Side-chain swaps in a minibinder against a bacterial DUF433 domain-containing protein

The binder covered a largely helical surface of a bacterial DUF433 domain-containing protein, running from a short helix near the start of the chain, along a later helix, to a leucine-rich end. Both the structures and the binding outcomes described here were predicted by computer rather than measured.

Target sequence: MPAVQTGYEHISLDDRKVPIIAGTTMKVVELVQEKIAYGWSAEELHFQHPSLTLGQIYSALAYYADHHDEFDGKIEKVMESVDAMRRSAGPSPLLQRLKAKGLL

Starting binder, 92 residues: MSEEELLEKLRKMVKFLGDFLPPDLRKIFEQVGEDANVRDFLDLFFFLFEYFRSKGKYKEAIKVILSIFKFRKELKKFGDDYSEFFKDLDEQ

Predicted structure:
Amino acid sequence: MPAVQTGYEHISLDDRKVPIIAGTTMKVVELVQEKIAYGWSAEELHFQHPSLTLGQIYSALAYYADHHDEFDGKIEKVMESVDAMRRSAGPSPLLQRLKAKGLL
Amino acid sequence: MSEEELLEKLRKMVKFLGDFLPPDLRKIFEQVGEDANVRDFLDLFFFLFEYFRSKGKYKEAIKVILSIFKFRKELKKFGDDYSEFFKDLDEQ
């Protein structure tokens, strides 16, 4: 079978060892980010992702809970990427206009 | 999708994030959003990310990250001229 076992029925690792909901393209980290940002329960996540089952959502949340440090590291890497993109974008025409108007 | 449709979606994202700002800062960004181009919205998202992170508002910083991902999805529908700029984020 193509799925790599994780000990969670609905959670597999893809070729890059990224946790996904088995049989979908949904990364566990996508649900984790929504849970952290919005404080959504499993049922609220289900309303937002009606193509997923509650069993899949609870499995993803359990996997996150057991691998909390891994997901904290993934989110930190995303924050570093956004900061690097901000720096690489160069001078901001918007911020220059706001400074010129005395608004910042 | 047209550029005007993209800009309207971006205005809604910034208006949502404005709910988490002090009133004086929210007012400034509402005014900016009315005349903003695509680059201006990217700059707004970067500013909001740094603002929330510097205030220790971790959840709000993640909301900005989710907005940047949604912005990236809309750019792909419009015509993906930004793939090099977003490559590291696309791989996350």

Initially, the binder's second helix lay against the target's terminal leucines, its third followed target Met79 to Leu95, its fourth spanned target Gln33 to Tyr38 and Val78 to Val82, and its tail loop covered target Met85. A script chose the swaps, all in the binder. Each variant was built on and compared with the current lead, the best design up to that point. Because swaps came in groups, the explanations are inferences.

The first variant combined Ile62Val, Leu89Asn and Gln92Leu. Ile62 had packed on target Gln33, Ile36 and Ala37, and Leu89 on target Met85, while Gln92 had hydrogen-bonded to target Lys27 and Ser81. Predicted affinity declined sharply. Val62 lost target Gln33 and Ala37, Asn89 moved to target Val78, and Leu92 traded its hydrogen bonds for packing. A shorter side chain in the fourth helix and a displaced tail could both have contributed.

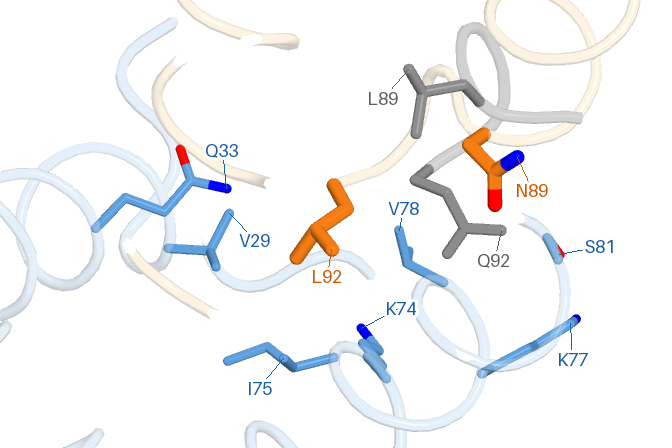
Gln92Leu and Leu89Asn near target Lys74, Ile75, Val78 and Ser81, with old side chains gray, new ones orange and target residues blue. Each close-up shows one of several predicted models, with close polar atoms joined by dashes; the discussion ignores those that don't recur across predictions.

Asp43Ser, Phe46Leu and Ile62Leu were examined next. In the third helix, Asp43 had hydrogen-bonded to target Ser92 and Phe46 had covered target Val82, Met85 and Arg86; Ile62 sat against target Gln33, Ile36 and Ala37. Predicted binding was enhanced, and this variant became the current lead. Ser43 kept the hydrogen bond without a charge beside target Leu94, Leu46 retained target Met85 and Arg86, and Leu62 additionally reached target Met79. Leucine may have fitted these hydrophobic sites better, although no swap was isolated.

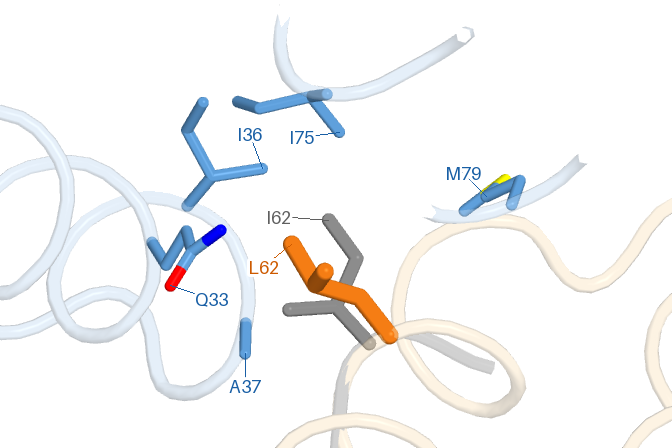
Ile62Leu among target Gln33, Ile36, Ala37, Ile75 and Met79.

Ile28Thr, Asp40Glu and Glu50His altered residues touching target Leu103, Leu94 and Arg86, respectively, the last through a salt bridge. With these swaps, the target was expected to be held more weakly. Thr28 kept its contact and Glu40 gained a salt bridge to target Arg97, but His50 merely packed on target Arg86. Losing that charge pair, along with Ser43's hydrogen bond, may have outweighed the gain.

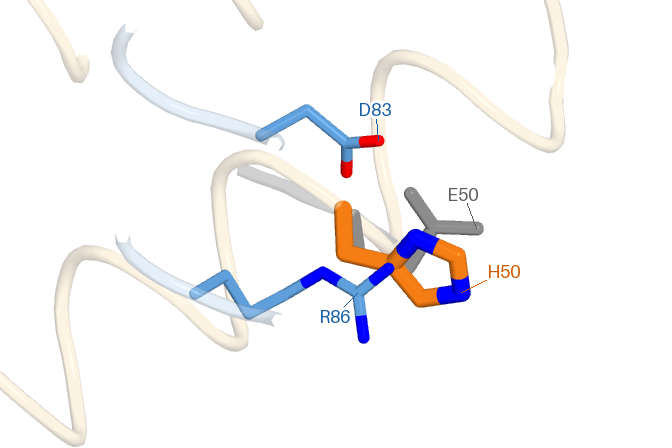
Glu50His beside target Asp83 and Arg86.

Ile28Leu, Ile65Glu and Phe86Tyr followed. Ile28 had touched target Leu103, Ile65 target Val78, Met79 and Val82, and Phe86 target Met85. The variant performed worse than the current lead in the prediction. Leu28 added target Leu104, but Glu65 lost target Val82 and Tyr86 shifted to target Val78. A carboxylate among nonpolar side chains was probably costly, since they cannot replace the water it gives up.

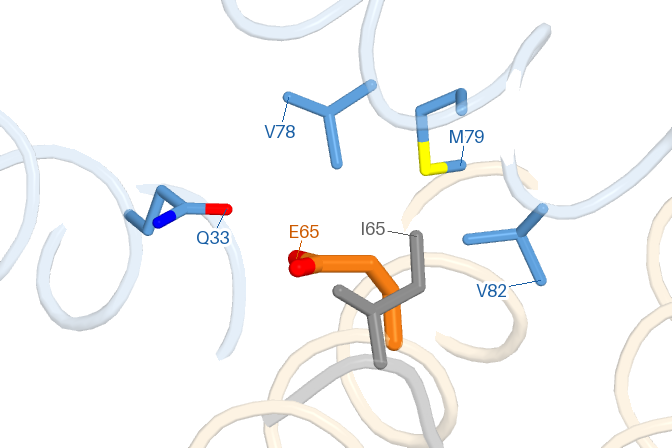
Ile65Glu near target Val78, Met79 and Val82.

Ser43Ala, Lys59Pro and Phe86Asn replaced the hydrogen-bond partner of target Ser92, a lysine grazing target Ile36 and Ala37, and a ring resting on target Met85. Together they were predicted to reduce affinity. Ala43 had no hydroxyl to offer, Asn86 made no lasting contact, and Pro59 remained peripheral. Either lost interaction could explain the decline.

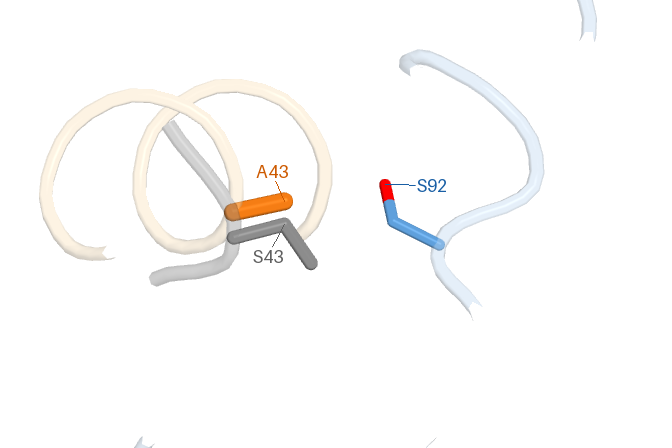
Ser43Ala opposite target Ser92.

Leu46Tyr, Phe49Ala and Glu50Thr all fell in the third helix. Leu46 had packed on target Met85 and Arg86, Phe49 on target Met79, Val82 and Asp83, and Glu50 had paired with target Arg86. Computed affinity dropped steeply. Tyr46 added target Val82, but Ala49 hardly reached the target and Thr50 formed no salt bridge. Removing both a broad ring and a charge pair probably undermined this helix's hold.

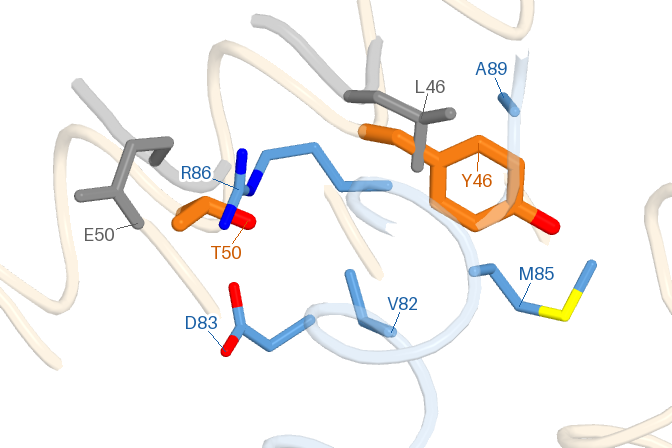
Leu46Tyr and Glu50Thr along target Val82, Asp83, Met85 and Arg86.

Val32Ala, Arg39Lys and Asp88Glu were then tested. Val32 had packed on target Leu94 and Leu98, Arg39 had no stable partner, and Asp88 brushed target Ser81 and Ala84. Modelled binding was essentially unaffected, and the lead was kept. Ala32 loosened its contacts and Lys39 stayed free, while Glu88 packed on target Ala84 and Met85 and hydrogen-bonded to target Ser88. Loss and gain may have cancelled, or both may have been minor.

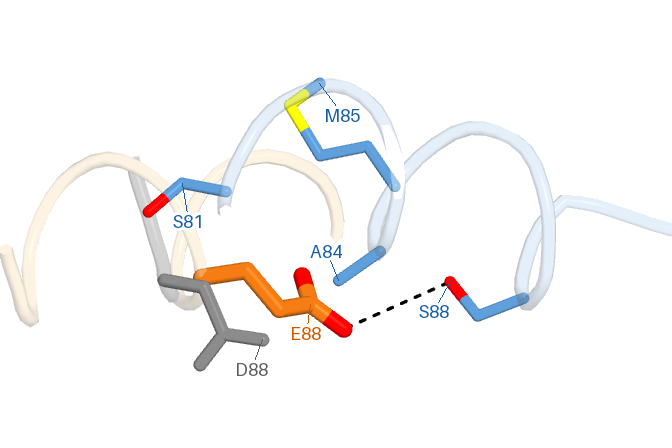
Asp88Glu near target Ala84, Met85 and Ser88.

Leu25Val, Leu62Asp and Ile68Trp came together. Leu25 had only skimmed target Leu104, and Ile68 target Val82 and Met85, whereas Leu62 nestled among target Gln33, Ile36, Ala37 and Met79. The variant was expected to hold the target far more weakly. It could not be placed reliably, so its contacts were unknown. A charge in the largely nonpolar site of Leu62 was a plausible cause.

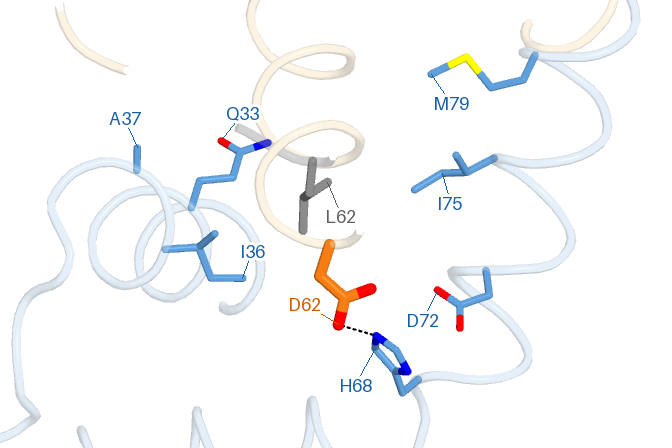
Leu62Asp with target Gln33, Ile36, Ala37 and Met79.

Lys59Pro, Lys63Pro and Leu89Pro put prolines in the fourth helix and tail. Lys59 had been marginal, Lys63 had hydrogen-bonded to the backbone of target Ala37 and packed on target Tyr38, and Leu89 had covered target Met85. This variant fared far worse than the lead computationally, with no dependable binding arrangement. Proline lacks a backbone amide hydrogen and may have distorted the helix, besides removing the original side chains.

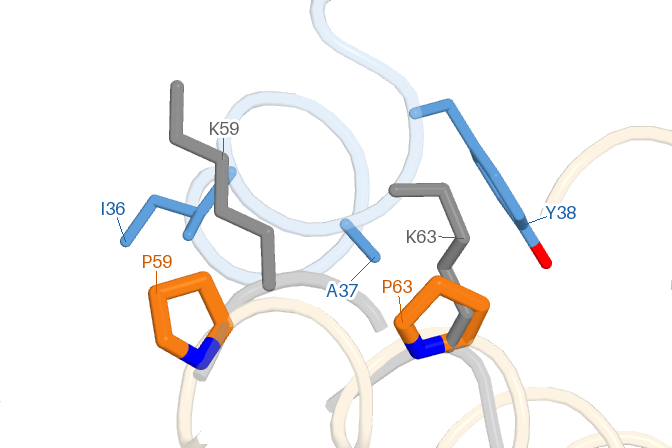
Lys63Pro and Lys59Pro beside target Ile36, Ala37 and Tyr38.

Ile28Met, Leu46Trp and Leu89Ile changed residues resting on target Leu103, on target Met85 and Arg86, and on target Met85, respectively. They were predicted to reduce affinity greatly. Met28 and Trp46 both touched more of the target, but Ile89 left target Met85 for Val82. The bulky tryptophan may have crowded the tail; broader contact did not mean a better fit.

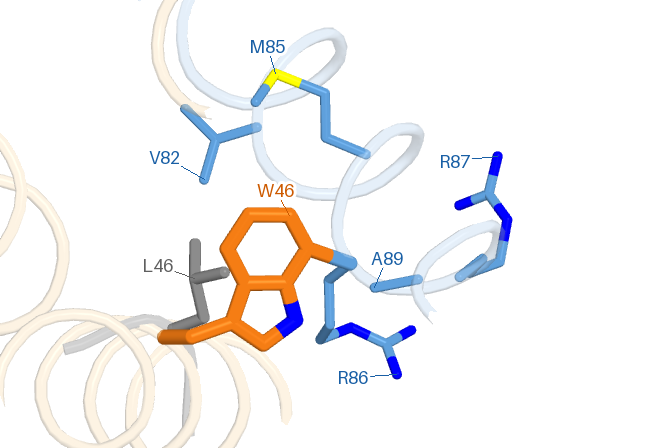
Leu46Trp near target Met85, Arg86 and Ala89.

The next variant carried Val32Phe, Leu62Tyr and Asp88Asn. Val32 had met target Leu94 and Leu98, Leu62 had filled the site by target Ile36 and Met79, and Asp88 lay lightly on target Ser81 and Ala84. Predicted affinity fell drastically, and the binder's position was uncertain. The aromatic rings may have been too large for sites that had held aliphatic side chains.

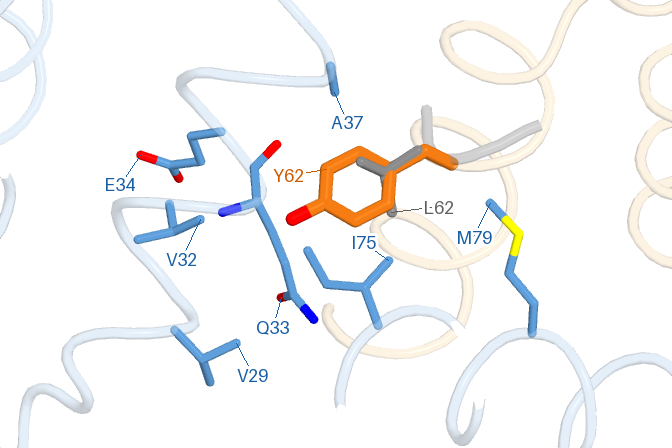
Leu62Tyr near target Gln33, Ala37, Ile75 and Met79, with the variant superimposed on the earlier design's pose.

Val32Leu, Phe49Leu and Phe69Ile were examined together. Val32 had contacted target Leu94 and Leu98, Phe49 target Met79, Val82 and Asp83, and Phe69 target Val78. Computed binding was greatly diminished. Leu32 kept the same partners, but Leu49 retained only target Val82 and Ile69 lost target Val78. Although still hydrophobic, the replacements apparently lacked the reach of the phenylalanine rings.

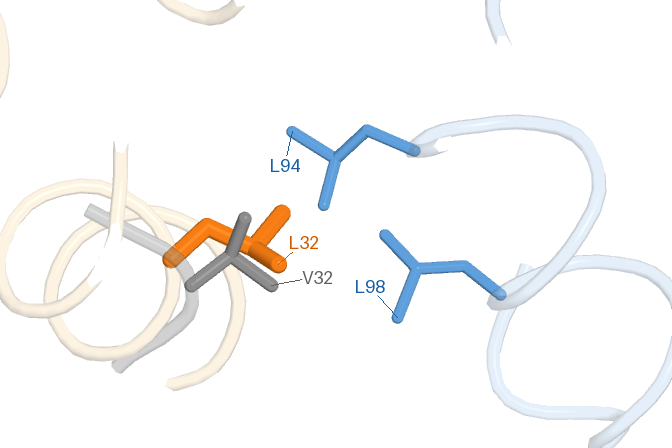
Val32Leu against target Leu94 and Leu98.

Asp40Phe, Phe47Leu and Phe69Ile involved residues packed on target Leu94, on target Leu95 and Leu104, and on target Val78, respectively. Adopting them was predicted to loosen the hold on the target. Phe40 found no regular partner, Leu47 exchanged target Leu104 for Leu94, and Ile69 again missed target Val78. Rearranged packing around the target's leucines may have added to that loss.

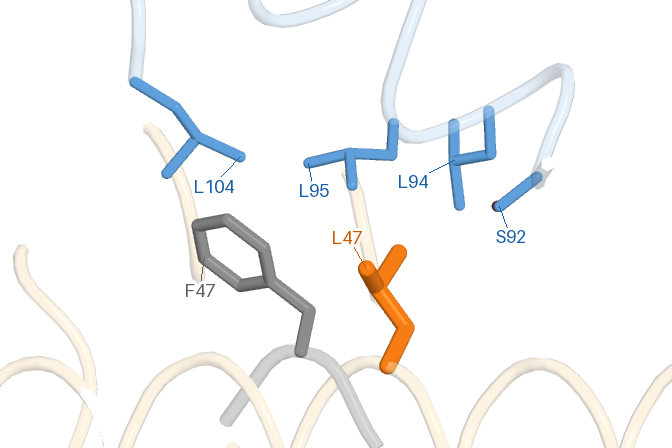
Phe47Leu among target Leu94, Leu95 and Leu104.

Phe29Leu, Glu50Leu and Phe69Asp replaced the partners of target Leu104, Arg86 and Val78, respectively. In the model, the variant performed worse than the lead. Leu29 moved to target Leu98, Leu50 touched target Arg86 without pairing charges, and Asp69 disengaged. As with histidine and threonine at binder position 50, the salt bridge may have been worth more than relief from the like charge of target Asp83.

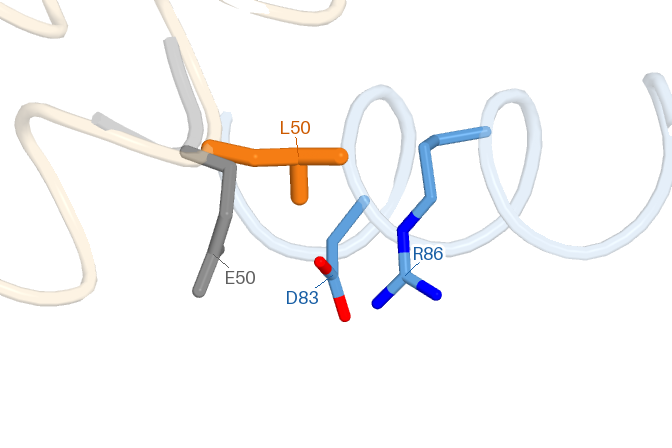
Glu50Leu beside target Asp83 and Arg86.

Leu44Tyr, Ile68Trp and Phe85Thr were introduced next. Leu44 had packed on target Leu94, Ile68 had grazed target Val82 and Met85, and Phe85 had covered target Met85 and Ala89. The swaps were predicted to lower affinity markedly. Tyr44 kept its partner, Trp68 made no sustained contact, and Thr85 lost target Ala89. These changes seemed modest for so large a drop, and the added bulk may have disturbed the binder's own packing.

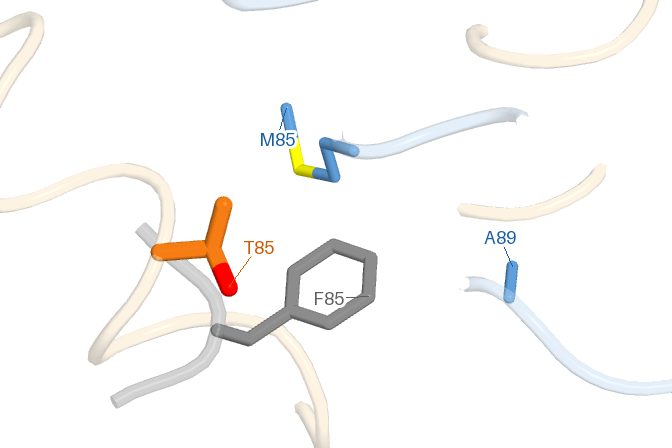
Phe85Thr near target Met85 and Ala89.

Ile28Val, Phe49Asn and Gln92Glu altered a contact with target Leu103, the ring over target Met79, Val82 and Asp83, and a hydrogen bond to target Ser81, respectively. Modelled affinity declined. Val28 added target Leu98, but Asn49 kept only target Val82, and Glu92 left its site, barely reaching target Arg16. Like alanine and leucine, asparagine seemed too small to substitute for Phe49.

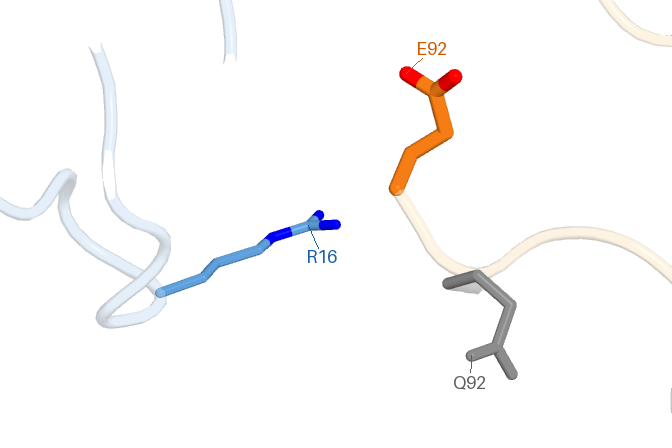
Gln92Glu and target Arg16, with the old binder superimposed on the new pose.

Ile28Thr, Asp90Val and Gln92Asn were also examined. Ile28 had touched target Leu103, Asp90 had no consistent contact, and Gln92 had packed on target Val78 and hydrogen-bonded to target Ser81. Predicted binding was enhanced, making this the current lead. Thr28 moved to target Leu98, and Val90 packed on target Ser81 with a backbone hydrogen bond. Asn92 hydrogen-bonded to target Lys27 and Gln33, and Asp88 to target Ser88. Since Ile28Thr had also appeared in a weaker variant, a better-anchored tail was the likelier explanation.

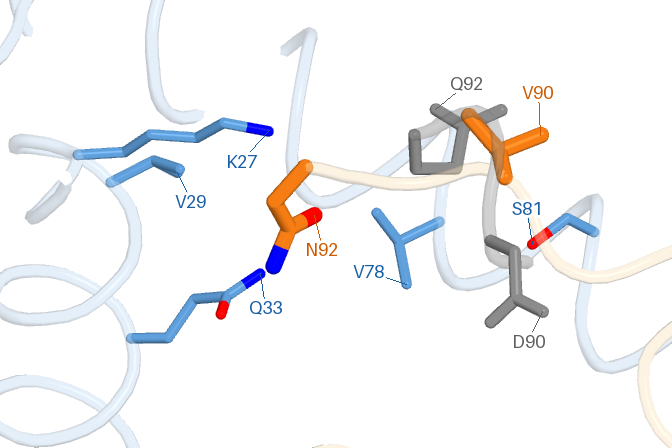
Gln92Asn and Asp90Val near target Lys27, Gln33 and Ser81, with the old binder superimposed on the new pose.

Leu46Ile, Phe69Ile and Leu89Ile placed isoleucine at positions that had packed on target Met85 and Arg86, on target Val78, and on target Met85, respectively. The target was expected to be held much more weakly. Ile46 and Ile89 both lost target Met85, and Ile69 lost target Val78. Isoleucine branches nearer the backbone than leucine, which probably mattered despite their equal size.

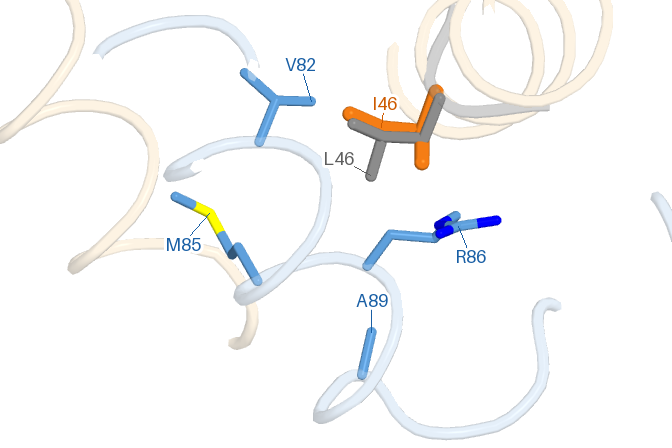
Leu46Ile near target Val82, Met85 and Arg86.

Asp24Lys, Lys63Gln and Ser83Met changed two residues without lasting target contacts and the lysine that engaged target Ala37 and Tyr38. The variant performed far worse than the lead in the prediction. Gln63 preserved the lysine's contacts, Lys24 just brushed target Gly102, and Met83 stayed free. Elsewhere, Phe16 lost target Tyr38 and Leu46 lost target Met85, but the contacts did not clearly explain the size of the decline.

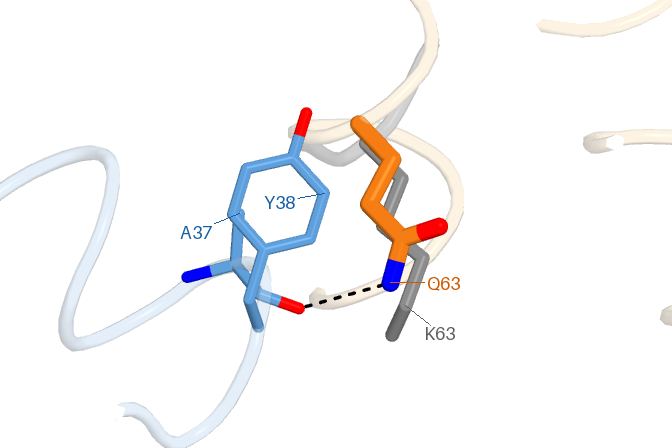
Lys63Gln beside target Ala37 and Tyr38.

The best design overall carried Asp43Ser, Phe46Leu and Ile62Leu together with Ile28Thr, Asp90Val and Gln92Asn. It was predicted to bind better than the starting design, with a confidently modelled interface.

Final binder: MSEEELLEKLRKMVKFLGDFLPPDLRKTFEQVGEDANVRDFLSLFLFLFEYFRSKGKYKEALKVILSIFKFRKELKKFGDDYSEFFKDLVEN

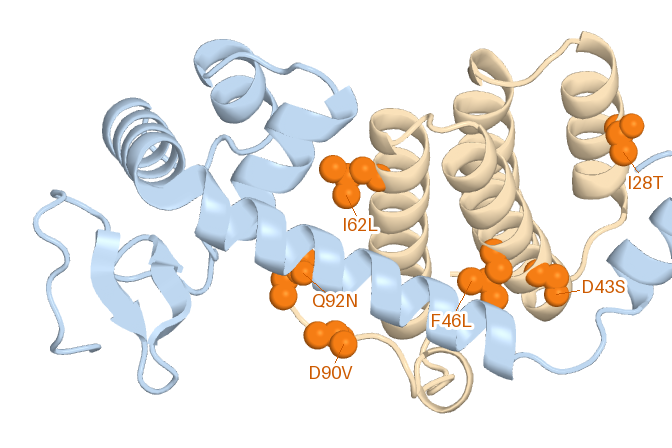
The whole final complex, with the target pale blue, the binder pale orange and side chains that differ from the start shown as orange spheres.

The predictions favored closely fitted hydrophobic side chains over the middle of this surface, subject to the caveat that no swap was tested alone. These were leucines at binder positions 46 and 89 around target Met85, leucine at 62 against target Gln33, Ile36 and Ala37, isoleucine at 65 over target Val78, Met79 and Val82, and phenylalanines at 49 and 69 reaching target Met79 and Val78. Binder Phe29, Phe47 and a small residue at 32 suited the target's terminal leucines.

Among polar contacts, the predictions favored a hydroxyl at binder position 43 for target Ser92, a carboxylate at 50 for target Arg86, and a tail fastened by Val90 and Asn92 to target Ser81, Lys27 and Gln33. They disfavored acidic residues at binder positions 62, 65 and 69, oversized rings at 32, 46, 62 and 68, isoleucine at 46 or 89, smaller side chains at 49 and 69, and prolines in the fourth helix.